How does a binder grip a greasy patch ringed by charges? The site on this target, a DUF5615 domain-containing protein from Thermus, offers leucines and aromatic rings bordered by acidic and basic side chains, and a nanobody has to accommodate them all. Every structure and outcome here is a computational prediction, untested by experiment.

The target sequence: MRLLLDENVERALFLGLKRRHPGLDVVRVVDVGLGGRSDAEVLEWAAREGRVLVSRDHATLSAEAARRIEEGRPMSGLILLRRGVGVGRILEDLELLLTAARPGELENAILYLPF

The starting nanobody: QLQLVETGGGLVKPGGSLRLSCVVSGFSLRFFFMAWVRQAPGKELEWVSSIMVLGSKTYYEDSVKGRFTISTDNAKNTLYLQMSSLKPEDTAVYYCARDSGNGGDFDYWGQGTQVTVSS

Folding the sequences together gives this model.
């Protein structure tokens, strides 16, 4: 699984993922030149790169992702992090997904964490 | 195209058993809370049981605890409800549903399968 972390995701989550999973292919929106881009642009880039987008939950992103699926446009997956939930709990559930998911299995899925 | 298809309903005597199946296509059920929901004649929809394969979470409505078992076959992308010690009050249409993950709404439903428990 290849991840893209949206700019609203805590740096602590990124560092925690890298420390606990050093072989994980994870990049941040700000590190690939997408800072300040619209949700539609970020989703399109993630799809072209085959990356599952991870972002703190917000209405415009979930709406844009749903619209994308309705239009039959490819999406490698979207993981929405519920507001007010700490990085530690999120890491636990992300690790479940990382160990369980087969390649392409999150295609066109919108998931909320924690479970 | 997302699809949920229930089978396995039928007529059974009190004390009997049935196994309901729900074949899921278009998504991997193991990443979602999946549920069985029933509607008895003239009554509101009643949640029966839920399962989340990731995290090994199962939940049951009080009146079915110890009698019903929710399970999955992930290789077949199929949800099951094993019903035992059936009672006339279990008579209902049973639906398979996917929890949206956003506030307790179910976003996809099957067509339902009739379970009738009668002498």
């Amino acid at each position: 699984m290849r991840l893209l972390l949206d700019e609203n995701v805590e740096r602590a989550l990124f560092l925690g993922l890298k420390r606990r999973h050093p072989g994980l292919d994870v990049v941040r929106v700000v590190d690939v030149g997408l800072g300040g881009r619209s949700d539609a642009e970020v989703l399109e880039w993630a799809a072209r790169e085959g990356r599952v987008l991870v972002s703190r939950d917000h209405a415009t992103l979930s709406a844009e992702a749903a619209r994308r699926i309705e239009e039959g446009r490819p999406m490698s997956g979207l993981i929405l992090l519920r507001r007010g939930v700490g990085v530690g709990r999120i890491l636990e559930d992300l690790e479940l997904l990382l160990t369980a998911a087969r390649p392409g299995e999150l295609e066109n899925a919108i998931l909320y964490l924690p479970f | 195209q997302l699809q949920l298809v229930e089978t396995g309903g039928g007529l059974v005597k009190p004390g009997g058993s049935l196994r309901l199946s729900c074949v899921v296509s278009g998504f991997s059920l193991r990443f979602f809370f999946m549920a069985w929901v029933r509607q008895a004649p003239g009554k509101e929809l009643e949640w029966v049981s839920s399962i989340m394969v990731l995290g090994s979470k199962t939940y049951y409505e009080d009146s079915v605890k110890g009698r019903f078992t929710i399970s999955t076959d992930n290789a077949k992308n199929t949800l099951y409800l094993q019903m035992s010690s059936l009672k006339p009050e279990d008579t209902a249409v049973y639906y398979c549903a996917r929890d949206s993950g956003n506030g307790g709404d179910f976003d996809y439903w099957g067509q339902g399968t009739q379970v009738t428990v009668s002498s």

Numbering runs sequentially along each chain, not by an antibody scheme. At the start, the binder's CDR1 lies against target L97, E105 and L111, CDR2 covers target F115, and CDR3 reaches target R82 and Y112. Each mutant is made from, and compared with, the best design so far, called the working design.

Problem: What does G103->R, a new positive charge in CDR3, do?

Solution: Computed binding goes down. Neither glycine nor arginine makes lasting contact with the target, and binder F33 even gains contact with target F115, so the contacts do not explain the loss.

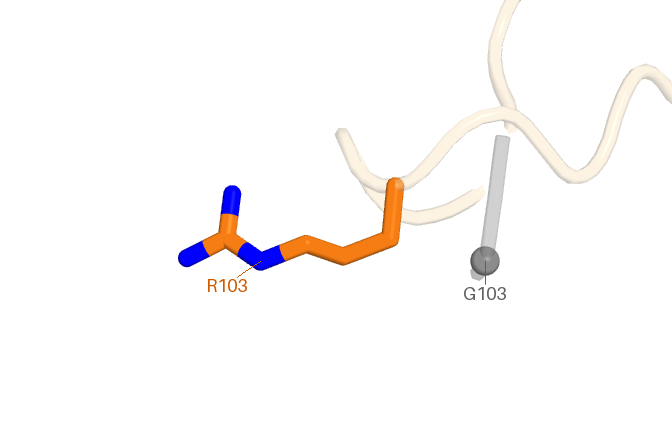
G103->R, with no target residue near enough to draw; close-ups show old side chains in gray, new ones in orange and target residues in blue. Here and below, any dashes link polar atoms that lie close in one sampled model; the text goes by what most predictions agree on, which may be fewer bonds.

Problem: How does N102->W in CDR3 fare?

Solution: It scores far below the working design. The asparagine rests against target Y112, whereas the mutant cannot be placed reliably. Tryptophan may be too bulky for this edge of the site.

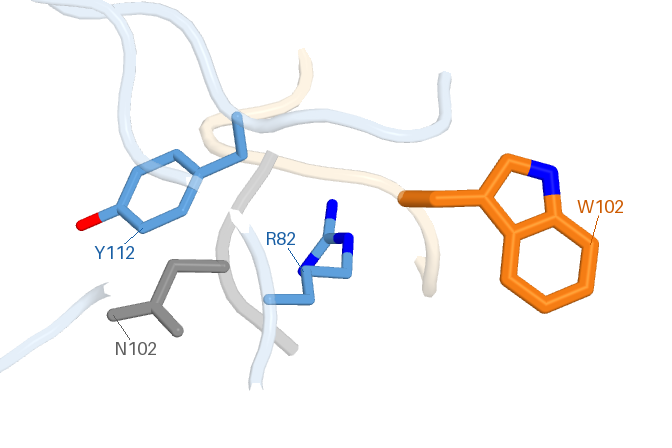
N102->W, overlaid on the earlier pose, with target R82 and Y112.

Problem: What follows from M52->L + G101->P, in CDR2 and CDR3?

Solution: The modelled interaction gets weaker. Beforehand, the methionine touches target F115 and the glycine backbone hydrogen-bonds to target R82. Afterwards the binding geometry is uncertain, and neither replacement can be singled out.

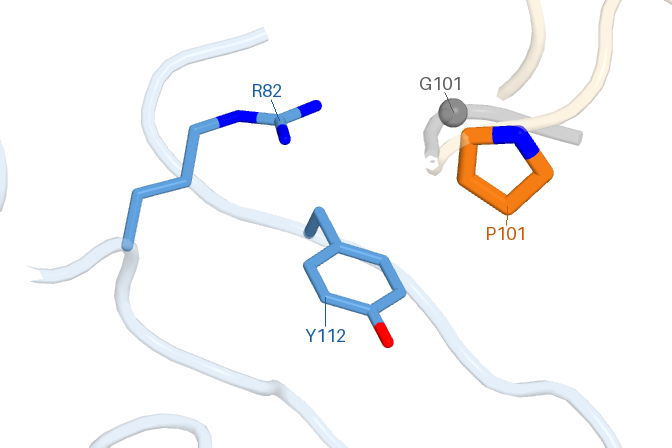
G101->P with target R82 and Y112.

Problem: Does L54->I in CDR2 make a difference?

Solution: Computed binding stays about level, so leucine remains. Isoleucine keeps the contacts with target L97 and F115 and adds L96, suggesting that either aliphatic shape suits this hydrophobic surface.

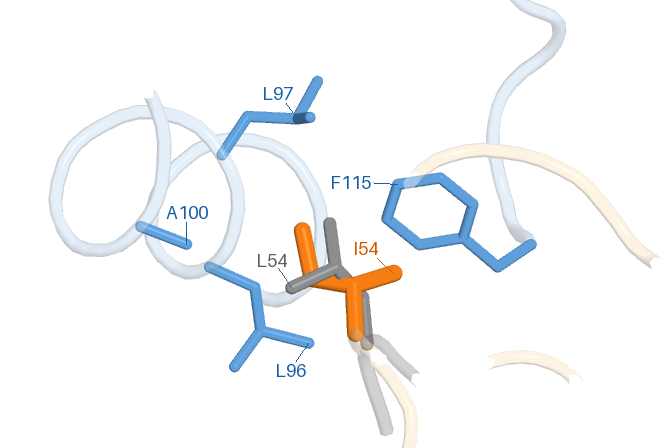
L54->I with target L96, L97, A100 and F115.

Problem: What about F32->Y + G101->L, in CDR1 and CDR3?

Solution: The pair scores below the working design. The phenylalanine had leaned on target L111 and the glycine backbone had bonded to target R82. With no dependable placement for the mutant, either the added hydroxyl or the added bulk could be responsible.

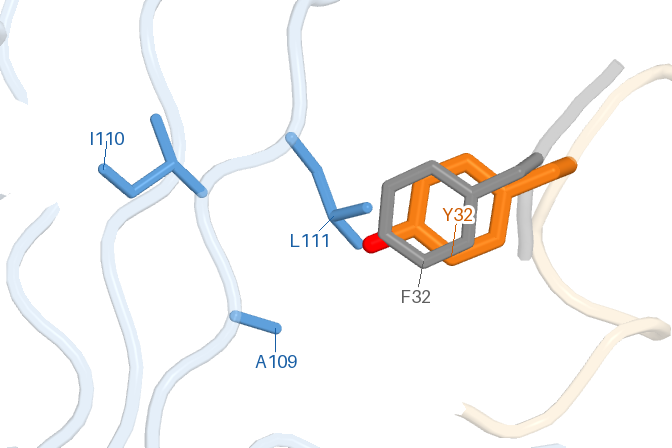
F32->Y with target A109, I110 and L111.

Problem: What does G55->K, a new positive charge in CDR2, do?

Solution: The modelled interaction gets much stronger, and this mutant becomes the working design. Where glycine had no consistent contact, lysine forms a salt bridge with target D93 and lies against target F115. Its charged tip and long hydrocarbon stem probably both contribute. It sits near positive target R89, but binder K57 no longer does, which may offset the repulsion.

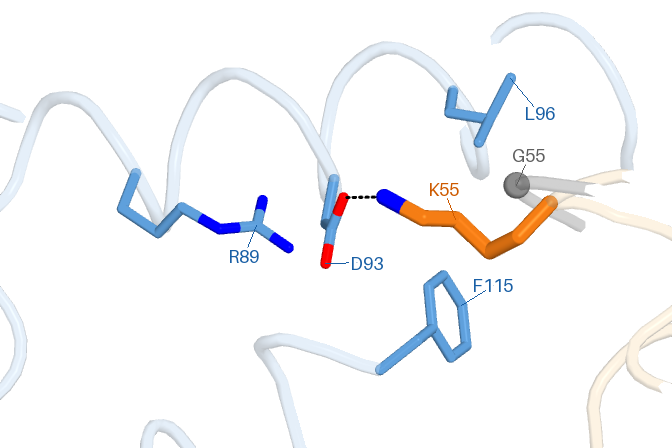
G55->K with target R89, D93, L96 and F115.

Problem: How does G101->P in CDR3 behave alone?

Solution: Computed binding drops. The backbone hydrogen bond to target R82 survives and proline adds contact with target Y112, but binder K55 comes away from target F115. A stiffer loop may shift how the whole nanobody sits.

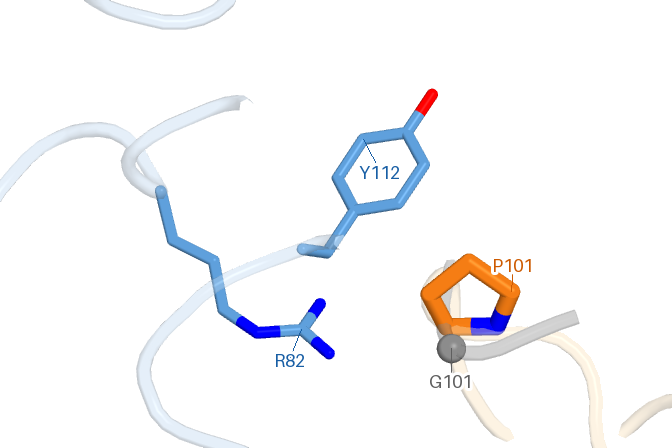
G101->P beside target R82 and Y112.

Problem: What happens with S28->T + R30->Y in CDR1?

Solution: The modelled interaction weakens. Serine hydrogen-bonds to target E105, which threonine only grazes. Tyrosine offers E105 a hydrogen bond in place of arginine's salt bridge and loses the bond to the target A100 backbone. These losses apparently outweigh both relief from the like charge of target R102 and new contact between binder F33 and target F115.

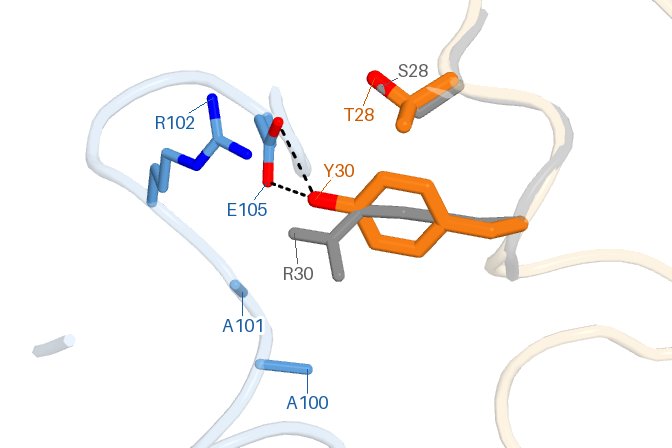
S28->T + R30->Y with target A100, A101, R102 and E105.

Problem: Where does M52->I + L54->I in CDR2 land?

Solution: It scores about even with the working design and is not kept. Binder I52 only brushes target F115, which methionine pressed against. Binder L54 in this design meets target L96 and F115, and isoleucine adds L97. A loss and a gain may cancel.

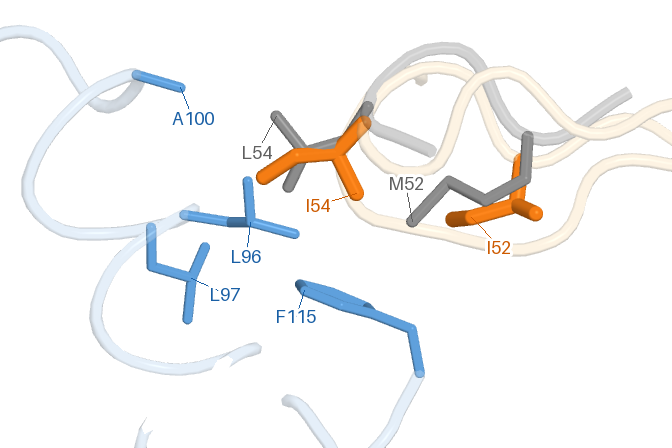
M52->I + L54->I with target L96, L97, A100 and F115.

Problem: What is the effect of F31->Y + L54->I, in CDR1 and CDR2?

Solution: Computed binding falls. Binder F31 nestles among target L97, A101, E105, L106 and L111. Tyrosine keeps these, reaches target F115, and hydrogen-bonds to target E105 and the A101 backbone, while binder position 54 keeps its partners. Since L54->I was neutral earlier, tyrosine is the likelier cause: its new bonds may not repay the cost of taking a hydroxyl out of water.

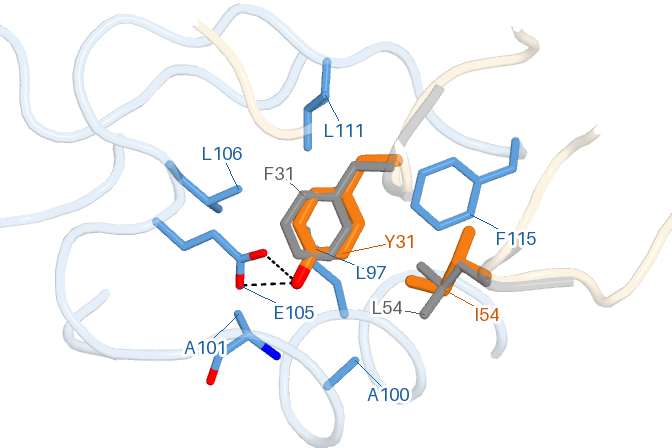
F31->Y + L54->I with target residues including L97, A101, E105 and F115.

Problem: And F31->W, a larger ring in CDR1?

Solution: The modelled interaction gets much weaker. Tryptophan gains target A100 and F115 and a hydrogen bond to target E105, but loses target L106. It probably cannot settle into the pocket as phenylalanine does, so added contacts need not mean a better fit.

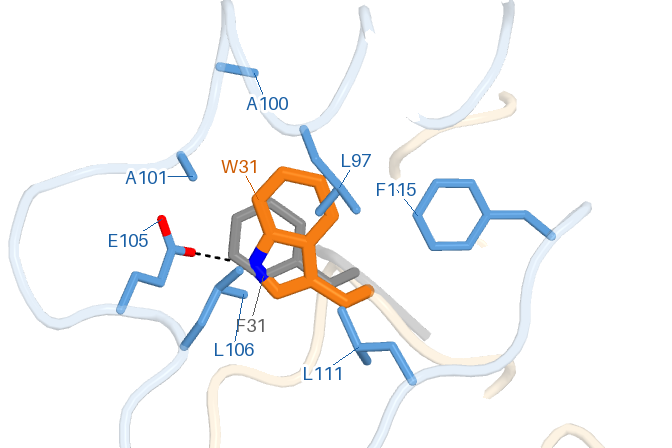
F31->W with target residues including A100, E105, L106 and F115.

Problem: What comes of K55->W + G101->F, aromatic rings in CDR2 and CDR3?

Solution: This mutant scores far below the working design, and its position on the target is unresolved. Tryptophan cannot reproduce lysine's salt bridge to target D93, and phenylalanine may crowd the loop near target R82. Their effects cannot be separated.

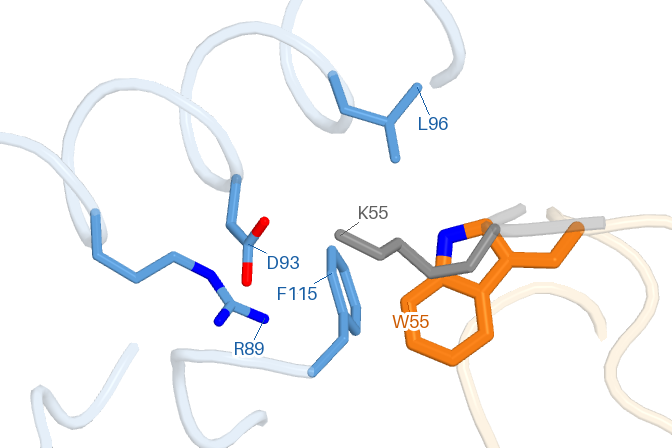
K55->W with target R89, D93, L96 and F115.

Problem: Does N102->E in CDR3 change the outcome?

Solution: Computed binding is essentially unchanged, and asparagine stays. Glutamate still lies against target Y112 and now hydrogen-bonds to it, perhaps merely replacing bonds it would make with water.

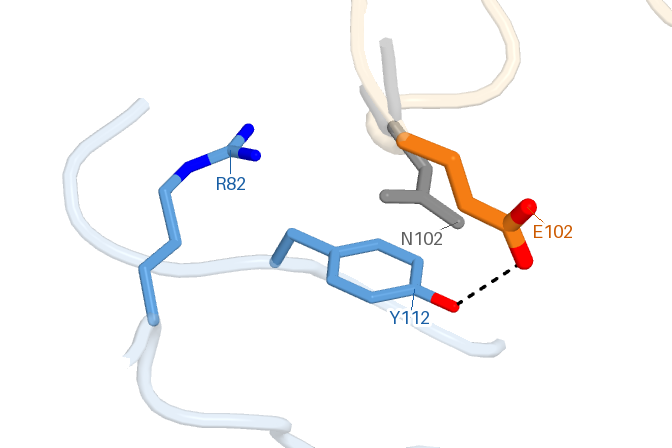
N102->E with target R82 and Y112.

Problem: How does G101->I in CDR3 compare?

Solution: Computed binding goes down sharply. The backbone still bonds to target R82, but neighbouring binder N102 loses contact with target Y112. A branched side chain probably distorts a turn that glycine makes easily.

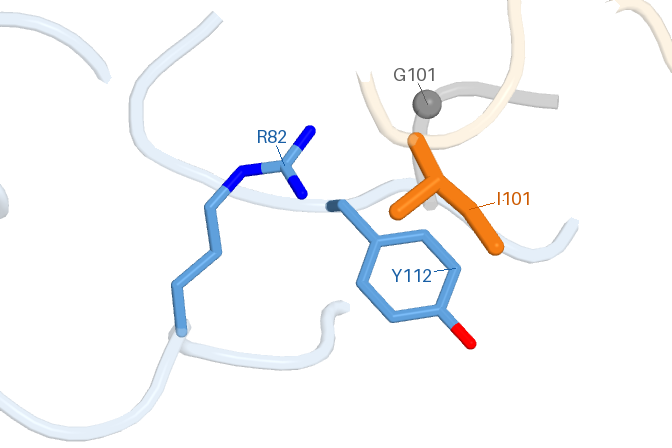
G101->I with target R82 and Y112.

Problem: What results from L54->K + S100->G, in CDR2 and CDR3?

Solution: The modelled interaction becomes far weaker, with no trustworthy binding geometry. Lysine brings a charge where leucine met the nonpolar target L96 and F115. The serine hardly reached target Y112, though glycine could loosen its loop. Either replacement may be at fault.

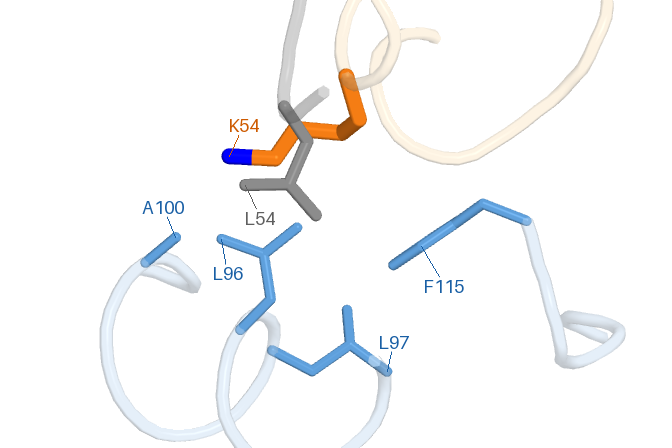
L54->K with target L96, L97, A100 and F115.

Problem: What does F31->N, a small polar side chain in CDR1, do?

Solution: It scores far below the working design and cannot be positioned with confidence. Asparagine presumably leaves the pocket formed by target L97, L106 and L111 underfilled while offering it an ill-matched amide.

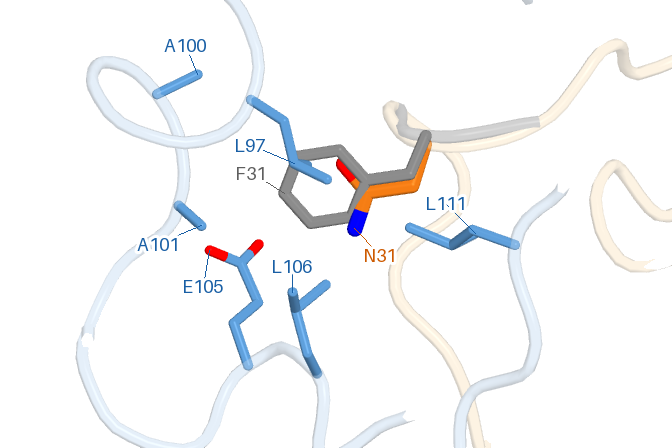
F31->N, overlaid on the earlier pose, with target residues including L97, L106 and L111.

Problem: How about F31->Y + M52->G, in CDR1 and CDR2?

Solution: Computed binding falls steeply, and no reliable arrangement emerges. The hydroxyl returns to the ring that fills the pocket, while glycine removes a side chain that covered target F115. Both plausibly contribute.

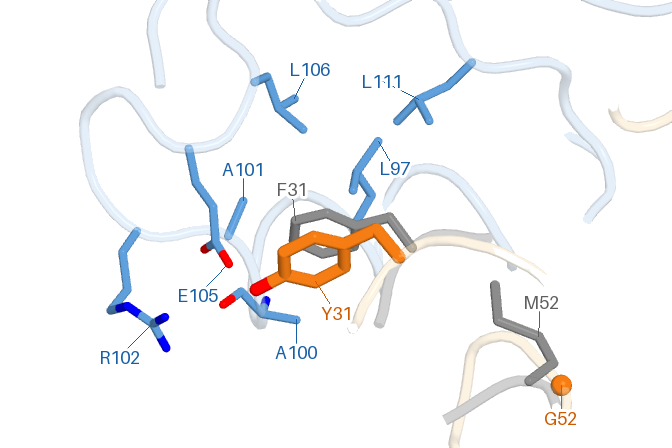
F31->Y + M52->G, overlaid on the earlier pose, with target residues including L97, E105 and L111.

Problem: What does M52->L + L54->I in CDR2 bring?

Solution: Computed binding goes up, and this mutant becomes the working design. Leucine holds methionine's contact with target F115, while isoleucine keeps target L96 and F115 and adds L97 and A100. The neutral M52->I + L54->I mutant differs only at binder position 52, so leucine outperforms isoleucine there, probably by reaching F115 better. Whether it helps without binder I54 is not isolated.

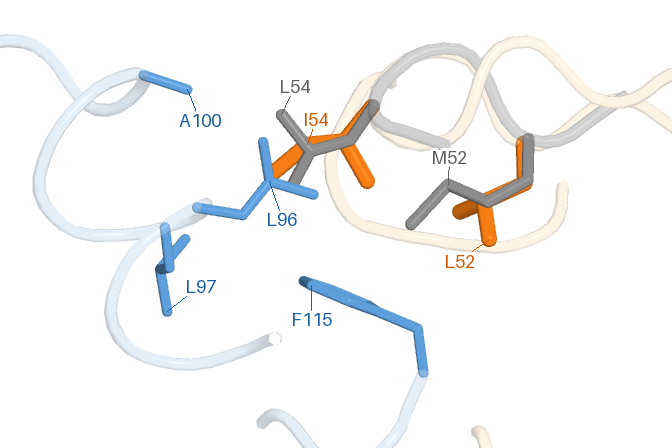
M52->L + L54->I with target L96, L97, A100 and F115.

Problem: In this new setting, how does G101->P in CDR3 fare?

Solution: The modelled interaction again gets weaker. Proline retains the backbone bond to target R82 and adds contact with target Y112, so the contacts give no explanation. Lost backbone freedom is one possibility.

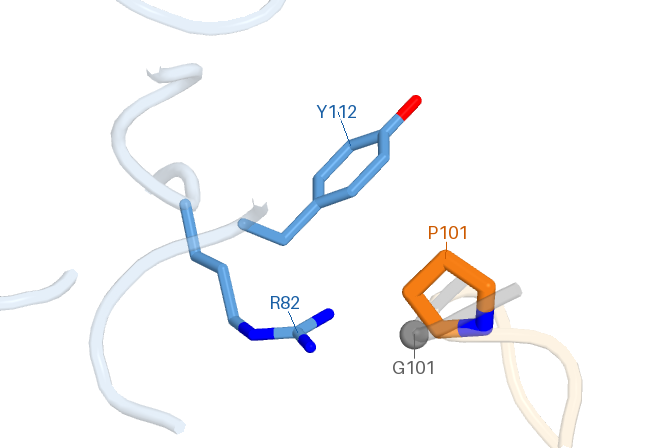
G101->P near target R82 and Y112.

The best design overall carries M52->L + L54->I + G55->K. Its computed binding is far above that of the starting nanobody, and its interface is predicted with confidence.

The final sequence: QLQLVETGGGLVKPGGSLRLSCVVSGFSLRFFFMAWVRQAPGKELEWVSSILVIKSKTYYEDSVKGRFTISTDNAKNTLYLQMSSLKPEDTAVYYCARDSGNGGDFDYWGQGTQVTVSS

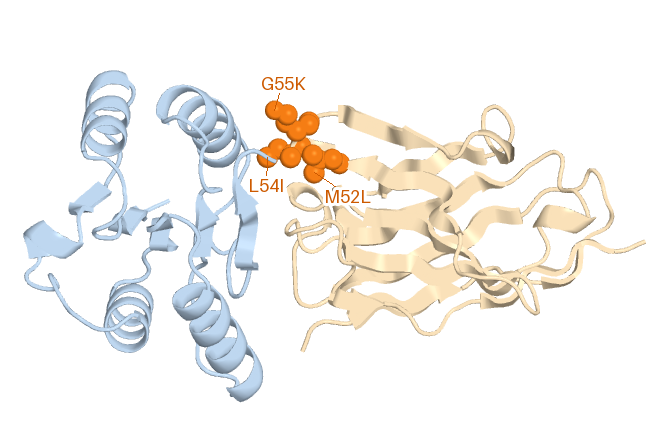
The whole final complex, with the target pale blue, the binder pale orange and side chains that differ from the start as orange spheres.

For this target, the predictions favor a closely fitted hydrophobic centre with complementary charges at its rim. In the centre, they favor binder F31 in the pocket of target L97, L106 and L111, binder F32 against target L111, and aliphatic binder L52 and I54 over target F115, with I54 extending to target L96, L97 and A100. At the rim, they favor binder K55 paired with target D93, the largest gain, and binder S28 and R30 engaging target E105. In CDR3, they favor glycine at binder position 101, its backbone bonded to target R82, and asparagine or glutamate at binder position 102 against target Y112.

The predictions argue against larger or more polar side chains at binder position 31, rigidity or bulk at 101, tryptophan at 102 and arginine at 103. On the less direct evidence of paired replacements, they also discourage putting a charge at binder position 54 or stripping the side chain from 52.